# Reshaping a minibinder on the helical face of RelE

The target surface is mostly helical. Phenylalanine and tyrosine rings form a hydrophobic patch, bordered by acidic side chains, a short loop and a few positive charges. It belongs to RelE, an addiction module toxin from Bacillales, and a 69-residue minibinder covers it. All structures and binding outcomes here are computed, not measured.

Target sequence: MSKQKYESEFHPKFFDTLDDATDHMTEEEFSMFYELFEHERKILEKNPYNNSRECKYGILREKGFRTMTFHSKLPKNGTGDMRIIFEVNEETKIVFYFAVGKRINERPRPADDIYSKAENMLKESQWNNN

Starting binder: KMSENLKKFKVMLSVFLKFGVEGVDVERLMEMLKQGTSFEDIVNEVMPDASPEEKEEALREVERELAAQ

Predicted complex (target, then binder):
């Protein structure tokens, strides 16, 4: 359908996070990943709240970011291994895609975990925005 | 395995995403890249309703991102 409720915009470094998350993949793996990723993105554009949640901790929570879980491959087993981190601007009806990547649920949280990467990106933006 | 075609594939998909292109046939795109289809021809097939100016902008972005590799 041509009537989507929300438009998409992307943080300048979003595609760097996408590339980082997929740098180990073969062509076949990336093709499957991209189809799953686009499917989830279309769900967000129709309703960014229904299948996502608010980020729970730290600066991502404080700044009002949301997260959506998805699977990087088929068949889907257990909890999805990937996250899309985004925010919603209701005045403009834009889903703003901040970062995407793999959740590494270890303690202490590794630097390669998607939430660690997103937090670092956000701290850099604060720096640049003064 | 990271092939030259996979690199082009990721760049073109990211550009199409930036330009709001919906429903990109991922298998067809990879097939075109493997066949050596020019970026101009791919953009024309994937963005058939885009203006000549939009197609040129997309092509410039593909070339810019590939050069940044």
């Amino acid at each position: 359908m041509s009537k989507q409720k929300y438009e998409s915009e992307f943080h300048p470094k979003f595609f760097d996070t996408l590339d980082d998350a997929t740098d180990h993949m073969t062509e076949e793996e990336f093709s499957m990943f991209y189809e799953l990723f686009e499917h989830e993105r279309k769900i967000l554009e129709k309703n960014p709240y229904n299948n996502s949640r608010e980020c729970k901790y730290g600066i991502l929570r404080e700044k009002g970011f949301r997260t959506m879980t998805f699977h990087s491959k088929l068949p889907k087993n257990g909890t999805g291994d990937m996250r899309i981190i985004f925010e919603v601007n209701e005045e403009t009806k834009i889903v703003f895609y901040f970062a995407v990547g793999k959740r590494i649920n270890e303690r202490p949280r590794p630097a390669d975990d998607i939430y660690s990467k997103a937090e670092n990106m956000l701290k850099e933006s604060q720096w640049n925005n003064n | 395995k990271m092939s030259e075609n996979l690199k082009k594939f990721k760049v073109m998909l990211s550009v199409f995403l930036k330009f709001g292109v919906e429903g990109v046939d991922v298998e067809r795109l990879m097939e075109m890249l493997k066949q050596g289809t020019s970026f101009e021809d791919i953009v024309n097939e994937v963005m058939p309703d885009a203006s000549p100016e939009e197609k040129e902008e997309a092509l410039r972005e593909v070339e810019r991102e590939l050069a940044a590799q």

At the outset, the binder's first helix lies across the target's Phe15, Phe30 and Tyr34, and its second reaches the target's Glu27, Ser31 and Glu35. Each candidate is compared with its parent, the best design so far. Changes always refer to the binder.

## Lys10Tyr and Leu13Trp

With Lys10Tyr and Leu13Trp in the first helix, predicted affinity falls. In the parent, Lys10 forms a salt bridge with the target's Asp19 and a hydrogen bond to Thr22, while Leu13 rests against the target's Phe30 and Tyr34. The candidate has no reliable placement, so its contacts are unknown. Lost charge or added bulk could be responsible, and neither change is kept.

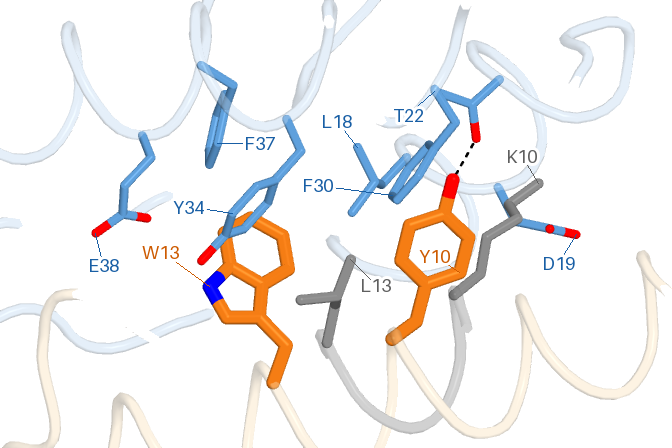
Lys10Tyr and Leu13Trp near the target's Asp19, Thr22, Phe30 and Tyr34, with old side chains gray, new ones orange and target residues blue. These views use one predicted model apiece and draw its polar contacts as dashes; the text counts only contacts that most of the models share.

## Leu6Met, Glu27Tyr and Gln35Glu

Leu6Met, Glu27Tyr and Gln35Glu together bring a predicted gain. Met6 touches the target's Glu27 and Phe30, as leucine did. In the second helix, position 27 previously made no lasting contact, but its tyrosine now lies against the target's Ser31 and Glu35. Position 35 stays unengaged. Swapping an acid for a ring beside an acidic surface plausibly helps, though no change is isolated. All three carry forward.

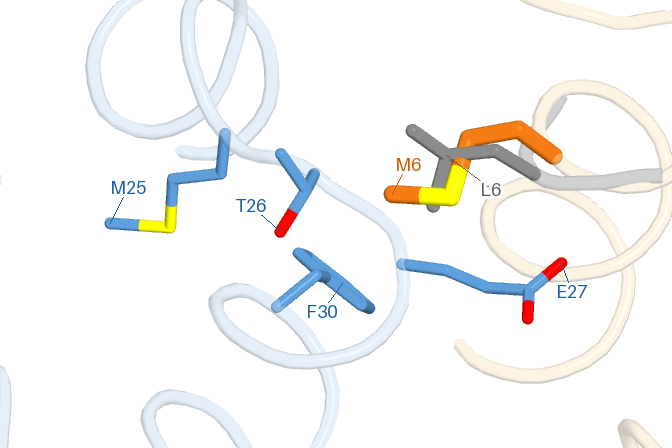
Leu6Met beside the target's Met25, Thr26, Glu27 and Phe30.

## Lys10Gln and Glu22Leu

The pair Lys10Gln and Glu22Leu is predicted to be severely damaging. Glutamine can hydrogen-bond but lacks the charge that paired Lys10 with the target's Asp19. Leucine cannot replace the salt bridges from the binder's loop residue Glu22 to the target's Lys5 and Lys42. No dependable complex emerges, perhaps because both sites lose their charge pairing. The parent stands.

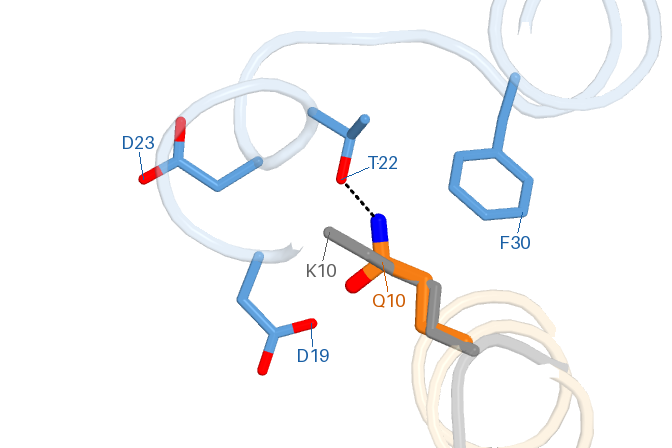
Lys10Gln with the target's Asp19, Thr22, Asp23 and Phe30.

## Phe9Leu and Glu65Arg

Predicted affinity rises with Phe9Leu and Glu65Arg. The smaller Leu9 keeps the contact with the target's Phe30. In the fourth helix, Arg65 reaches the target's Phe15, where glutamate had no steady partner. Arginine's flat, charged tip suits aromatic rings, which may explain the gain. Meanwhile, the binder's Lys10 adds a hydrogen bond to the target's Thr22 backbone but stops pressing on Asp19. This becomes the parent.

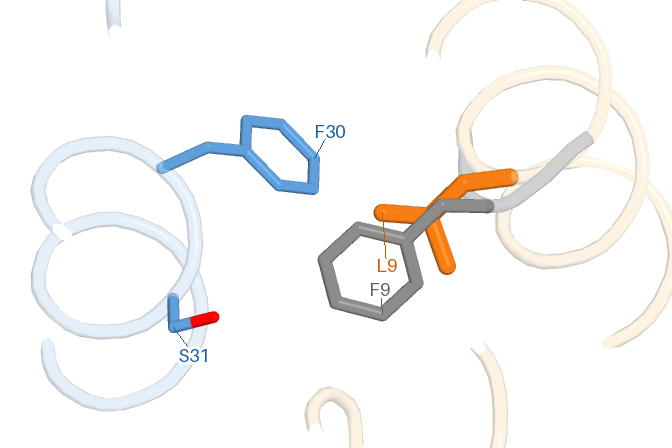
Phe9Leu next to the target's Phe30 and Ser31.

## Leu13Tyr and Tyr27His

Leu13Tyr with Tyr27His is predicted to be tolerated, leaving binding about level. Tyr13 meets the same target rings as leucine, Phe30 and Tyr34. His27 hydrogen-bonds to the target's Ser31, which tyrosine simply leaned on. These may be even trades, or their effects may cancel. The parent is retained.

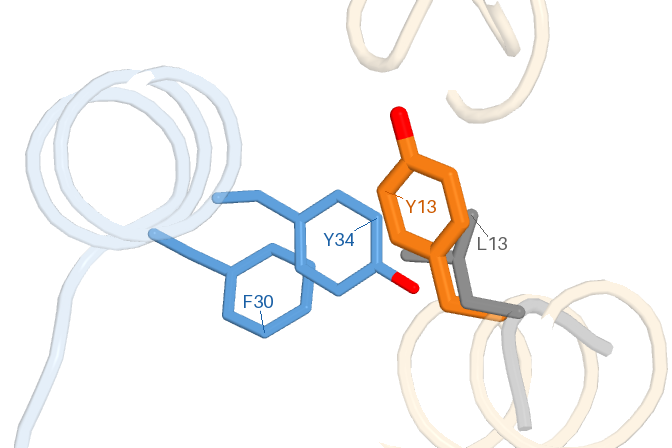
Leu13Tyr beside the target's Phe30 and Tyr34.

## Met6Tyr, Val26Met and Tyr27Pro

Combining Met6Tyr, Val26Met and Tyr27Pro produces a large predicted loss. Tyr6 keeps methionine's partners, and Met26 adds the target's Phe30 to valine's contacts with Ser31 and Tyr34. Pro27, however, loses touch with the target's Ser31. Proline also lacks the backbone hydrogen that helices use, making it a reasonable suspect. The set is discarded.

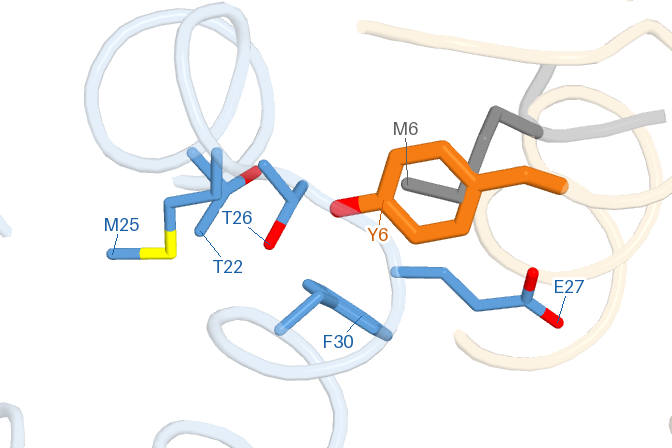
Met6Tyr among the target's Thr22, Met25, Thr26, Glu27 and Phe30.

## Leu9Phe, Lys10Leu and Arg65Tyr

The predicted effect of Leu9Phe, Lys10Leu and Arg65Tyr is strongly negative. No trustworthy binding arrangement appears. Leucine cannot make Lys10's side-chain hydrogen bonds to the target's Thr22, and tyrosine replaces the arginine that lay on the target's Phe15. Phe9 was compatible with earlier complexes, so the other two look likelier causes. None is adopted.

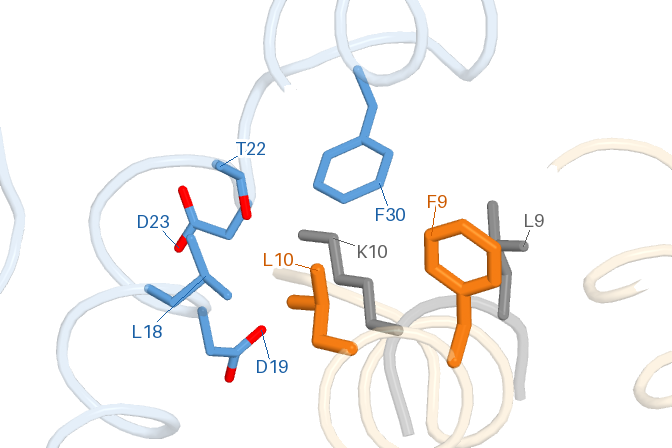
Lys10Leu and Leu9Phe near the target's Asp19, Thr22 and Phe30.

## Leu13Gly

On its own, Leu13Gly is predicted to stabilize the complex. Leucine's packing against the target's Phe30 and Tyr34 gives way to a hydrogen bond from the glycine backbone to Tyr34. Nearby, the binder's Lys10 trades its bond to the target's Thr22 backbone for one to the Asp19 backbone, and the binder's Leu17 leaves the target's Phe10 and Phe15.

Glycine usually costs helix stability, but here it may let the helix settle closer to the tyrosine. Since leucine and tyrosine also fit, this looks like a different way of seating the helix more than relief of a clash. Gly13 carries forward.

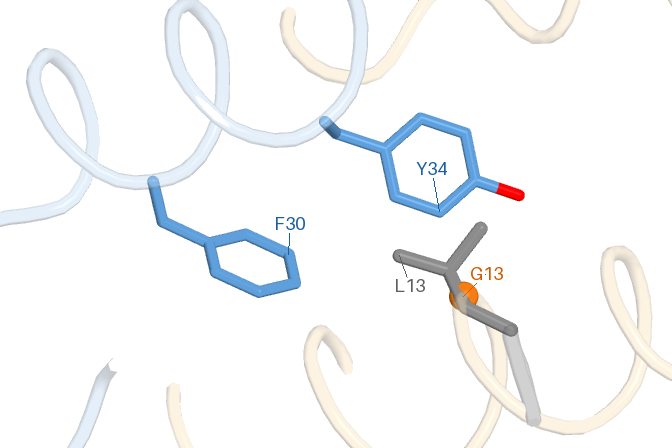
Leu13Gly facing the target's Phe30 and Tyr34.

## Lys18Val, Tyr27Ile and Lys34Tyr

Predicted affinity falls sharply with Lys18Val, Tyr27Ile and Lys34Tyr. In the parent, Lys18 lies on the target's Phe15, Tyr27 on its Glu28 and Ser31, and Lys34 pairs with its Glu27. The candidate cannot be placed reliably. Shorter, branched residues may fail to reach, and tyrosine cannot form the salt bridge. All three are dropped.

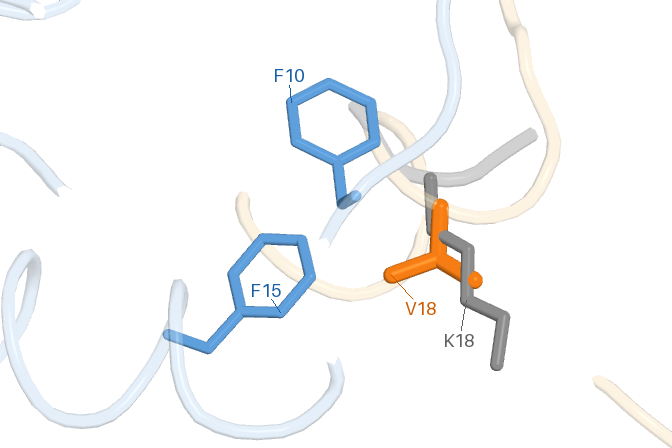
Lys18Val near the target's Phe10 and Phe15.

## Leu9Pro, Val26Leu and Arg65Tyr

Leu9Pro, Val26Leu and Arg65Tyr are predicted to destabilize the complex greatly. The parent's Leu9 and Val26 both touch the target's Phe30, and its Arg65 touches Phe15. Without a credible new complex, the cause is uncertain, but proline could distort the first helix and the arginine is again missing. The parent stays.

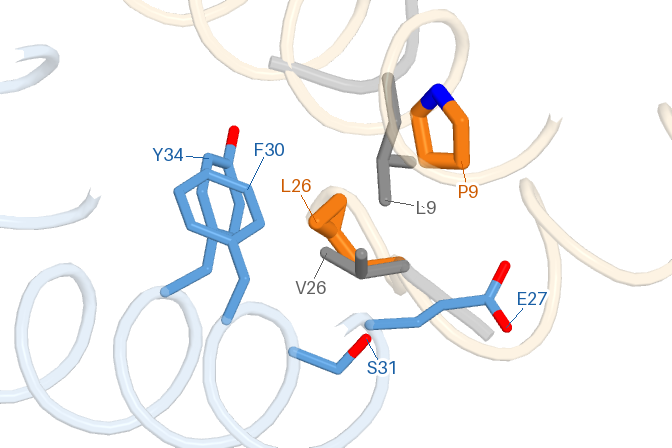
Val26Leu and Leu9Pro by the target's Glu27, Phe30, Ser31 and Tyr34.

## Lys1Ile and Lys10Leu

A large predicted loss follows Lys1Ile and Lys10Leu. The terminal Lys1 has no regular partner, whereas Lys10 lies along the target's Phe30 and hydrogen-bonds to Thr22 and the Asp19 backbone. Leucine offers a greasy chain without the polar tip. Every replacement of Lys10 has left the binding position unresolved, suggesting that the lysine is an anchor. Both changes are rejected.

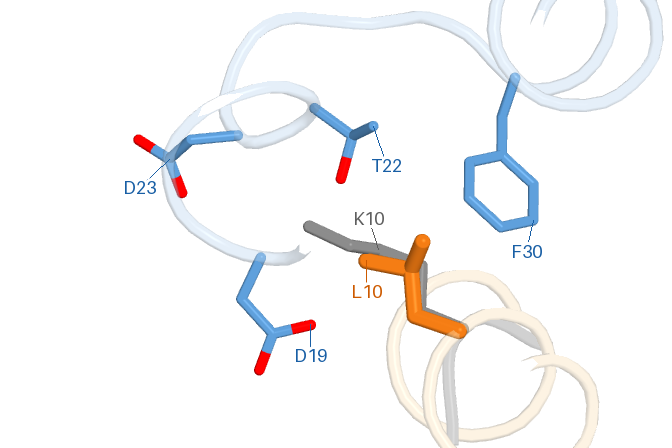
Lys10Leu, overlaid on the parent's pose, with the target's Asp19, Thr22, Asp23 and Phe30.

## Phe16Ile and Arg65Leu

For Phe16Ile with Arg65Leu, the predicted effect is strongly negative. Position 16 only grazes the target's Tyr34 before and after, but Leu65 loses arginine's contact with the target's Phe15. A restored salt bridge from the binder's Lys10 to the target's Asp19 does not compensate. Arginine's reach may matter, although Phe16 could also support the binder's fold. Neither change survives.

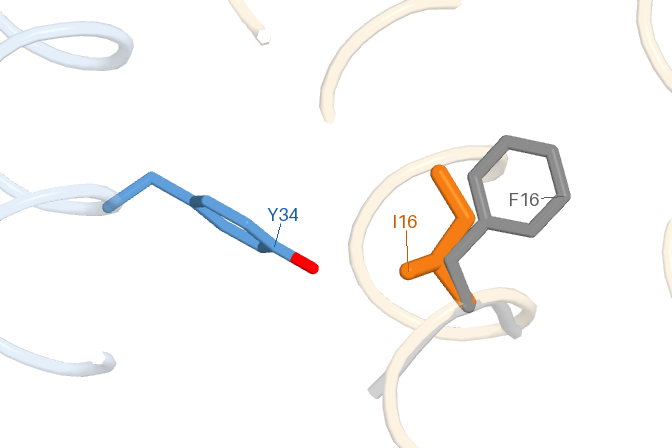
Phe16Ile near the target's Tyr34.

## Gly13Phe, Phe16Trp and Met30His

Together, Gly13Phe, Phe16Trp and Met30His are predicted to be very damaging. Phe13 packs against the target's Phe30 and Tyr34 but gives up the backbone hydrogen bond, and Trp16 makes no stable contact. His30 adds a hydrogen bond to the target's Glu27, which methionine only touched, while the binder's Lys34 loses its salt bridge there. The new contacts may be poor substitutes for the old, and the parent is unchanged.

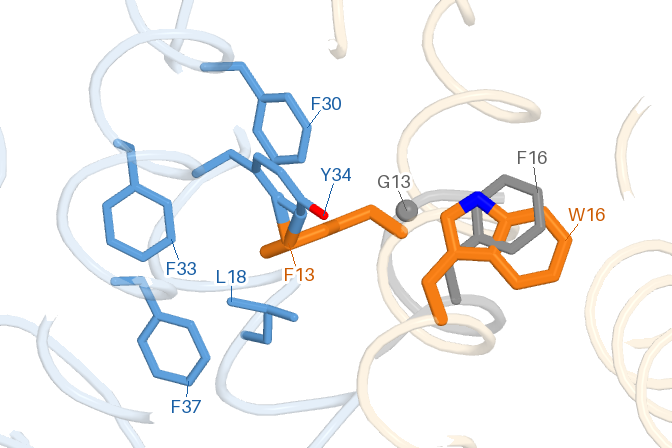
Gly13Phe and Phe16Trp with the target's Leu18, Phe30, Phe33, Tyr34 and Phe37.

## Gly13Glu, Ser14Asn and Arg65Ser

With Gly13Glu, Ser14Asn and Arg65Ser, predicted affinity drops steeply. No convincing complex forms. Glutamate would put a charge where glycine meets the target's Tyr34, and the other changes alter residues that both touch the target's Phe15. Any could contribute, and none carries forward.

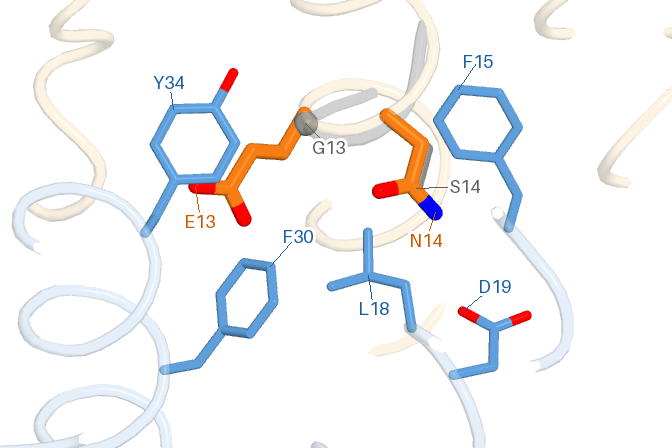
Gly13Glu and Ser14Asn, superimposed on the parent's pose, near the target's Phe15, Phe30 and Tyr34.

## Val26Met and Lys34Arg

Val26Met with Lys34Arg is predicted to be advantageous. Met26 keeps valine's contacts with the target's Phe30, Ser31 and Tyr34, and adds packing and a backbone hydrogen bond to Glu35. Arg34 bridges the target's Glu27 and Glu28, where lysine reached only Glu27. The binder's Tyr27 also gains a hydrogen bond to the target's Met32 backbone.

Flexible methionine and arginine's broad charged tip seem to suit this partly aromatic, partly acidic stretch. The earlier loss involving Val26Met therefore probably came from its companions. Both changes enter the parent.

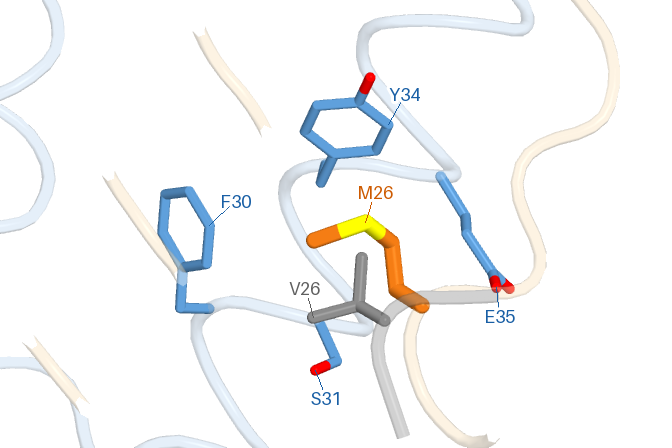
Val26Met against the target's Phe30, Ser31, Tyr34 and Glu35.

## Val15Ala, Arg64Ala and Leu66Val

Trimming side chains with Val15Ala, Arg64Ala and Leu66Val gives a predicted loss. None of these helical positions holds the target before or after, and the binder's Ser3 even gains a hydrogen bond to the target's Glu27. The contacts do not explain the result, and the parent remains.

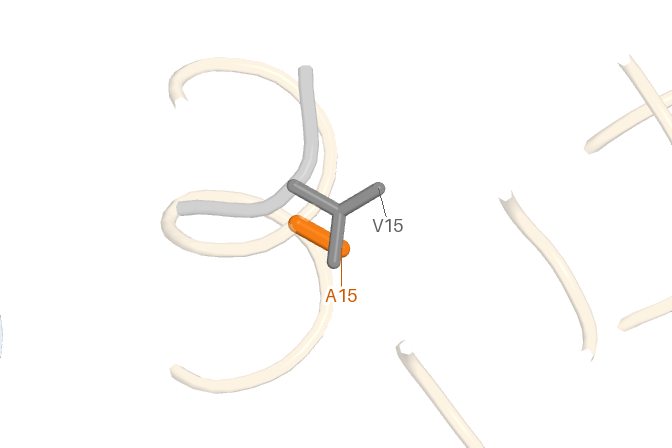
Val15Ala, with no target residue close enough to draw.

## Met2Gln and Val24Ala

The loop changes Met2Gln and Val24Ala have a negative predicted effect. Unlike the unengaged methionine, Gln2 hydrogen-bonds to the target's backbone at Thr22, Asp23 and Met25. Ala24 still brushes the target's Tyr34 but loses valine's light touch on Glu35 and Glu38. The binder's Tyr27 and Met30 also lose contacts with the target's Met32 and Glu28, respectively, so the second helix may sit less well. Neither change is kept.

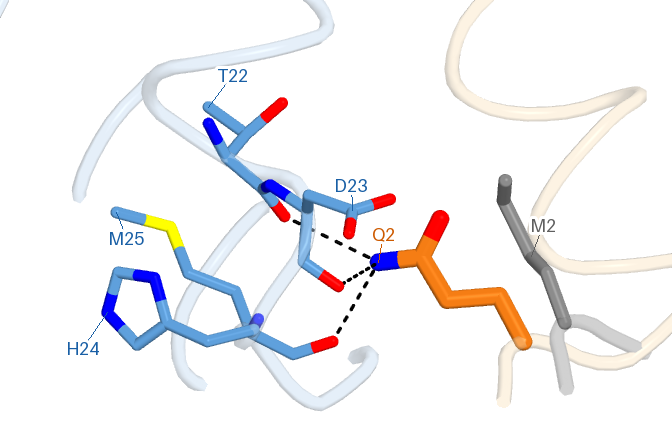
Met2Gln beside the target's Thr22, Asp23, His24 and Met25.

## The final design

The best design overall carries Leu6Met, Phe9Leu, Leu13Gly, Val26Met, Glu27Tyr, Lys34Arg, Gln35Glu and Glu65Arg. Its interface is confidently modelled, with a large predicted gain over the start.

Final binder: KMSENMKKLKVMGSVFLKFGVEGVDMYRLMEMLREGTSFEDIVNEVMPDASPEEKEEALREVERRLAAQ

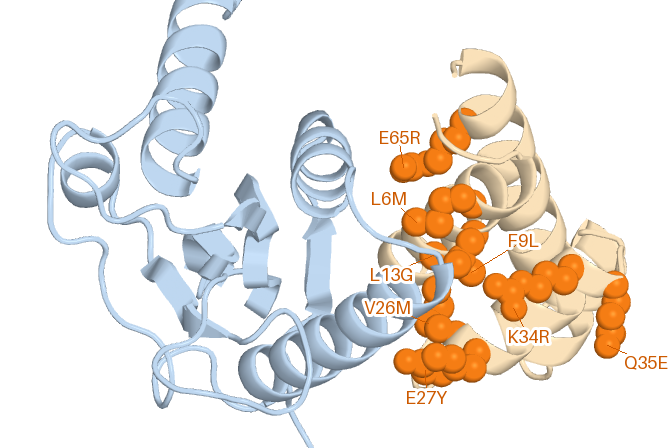
The final complex, with the target pale blue, the binder pale orange and side chains that differ from the start as orange spheres.

## What this surface wants from a binder

The predictions favor flexible hydrophobic side chains on the target's aromatic patch: binder Met6, Leu9 and Met26 around Phe30, and binder Leu17 against Tyr34 and Phe37. At binder position 13 they favor glycine, whose backbone bonds to the target's Tyr34. This is the only change tested alone, so the other preferences are less certain.

Around the edges, they favor long, positive side chains: binder Lys10 at the target's Asp19 and Thr22, Arg34 at its Glu27 and Glu28, and Arg65 on its Phe15. The binder's Tyr27 suits the target's Ser31 and Glu35, and the binder's Glu22 pairs with the target's Lys5.

They argue against replacing Lys10 or Arg65, putting proline into the contacting helices, or assuming that residues away from the interface are safe to trim. An added contact is not enough to raise predicted affinity, especially when established ones are lost along the way.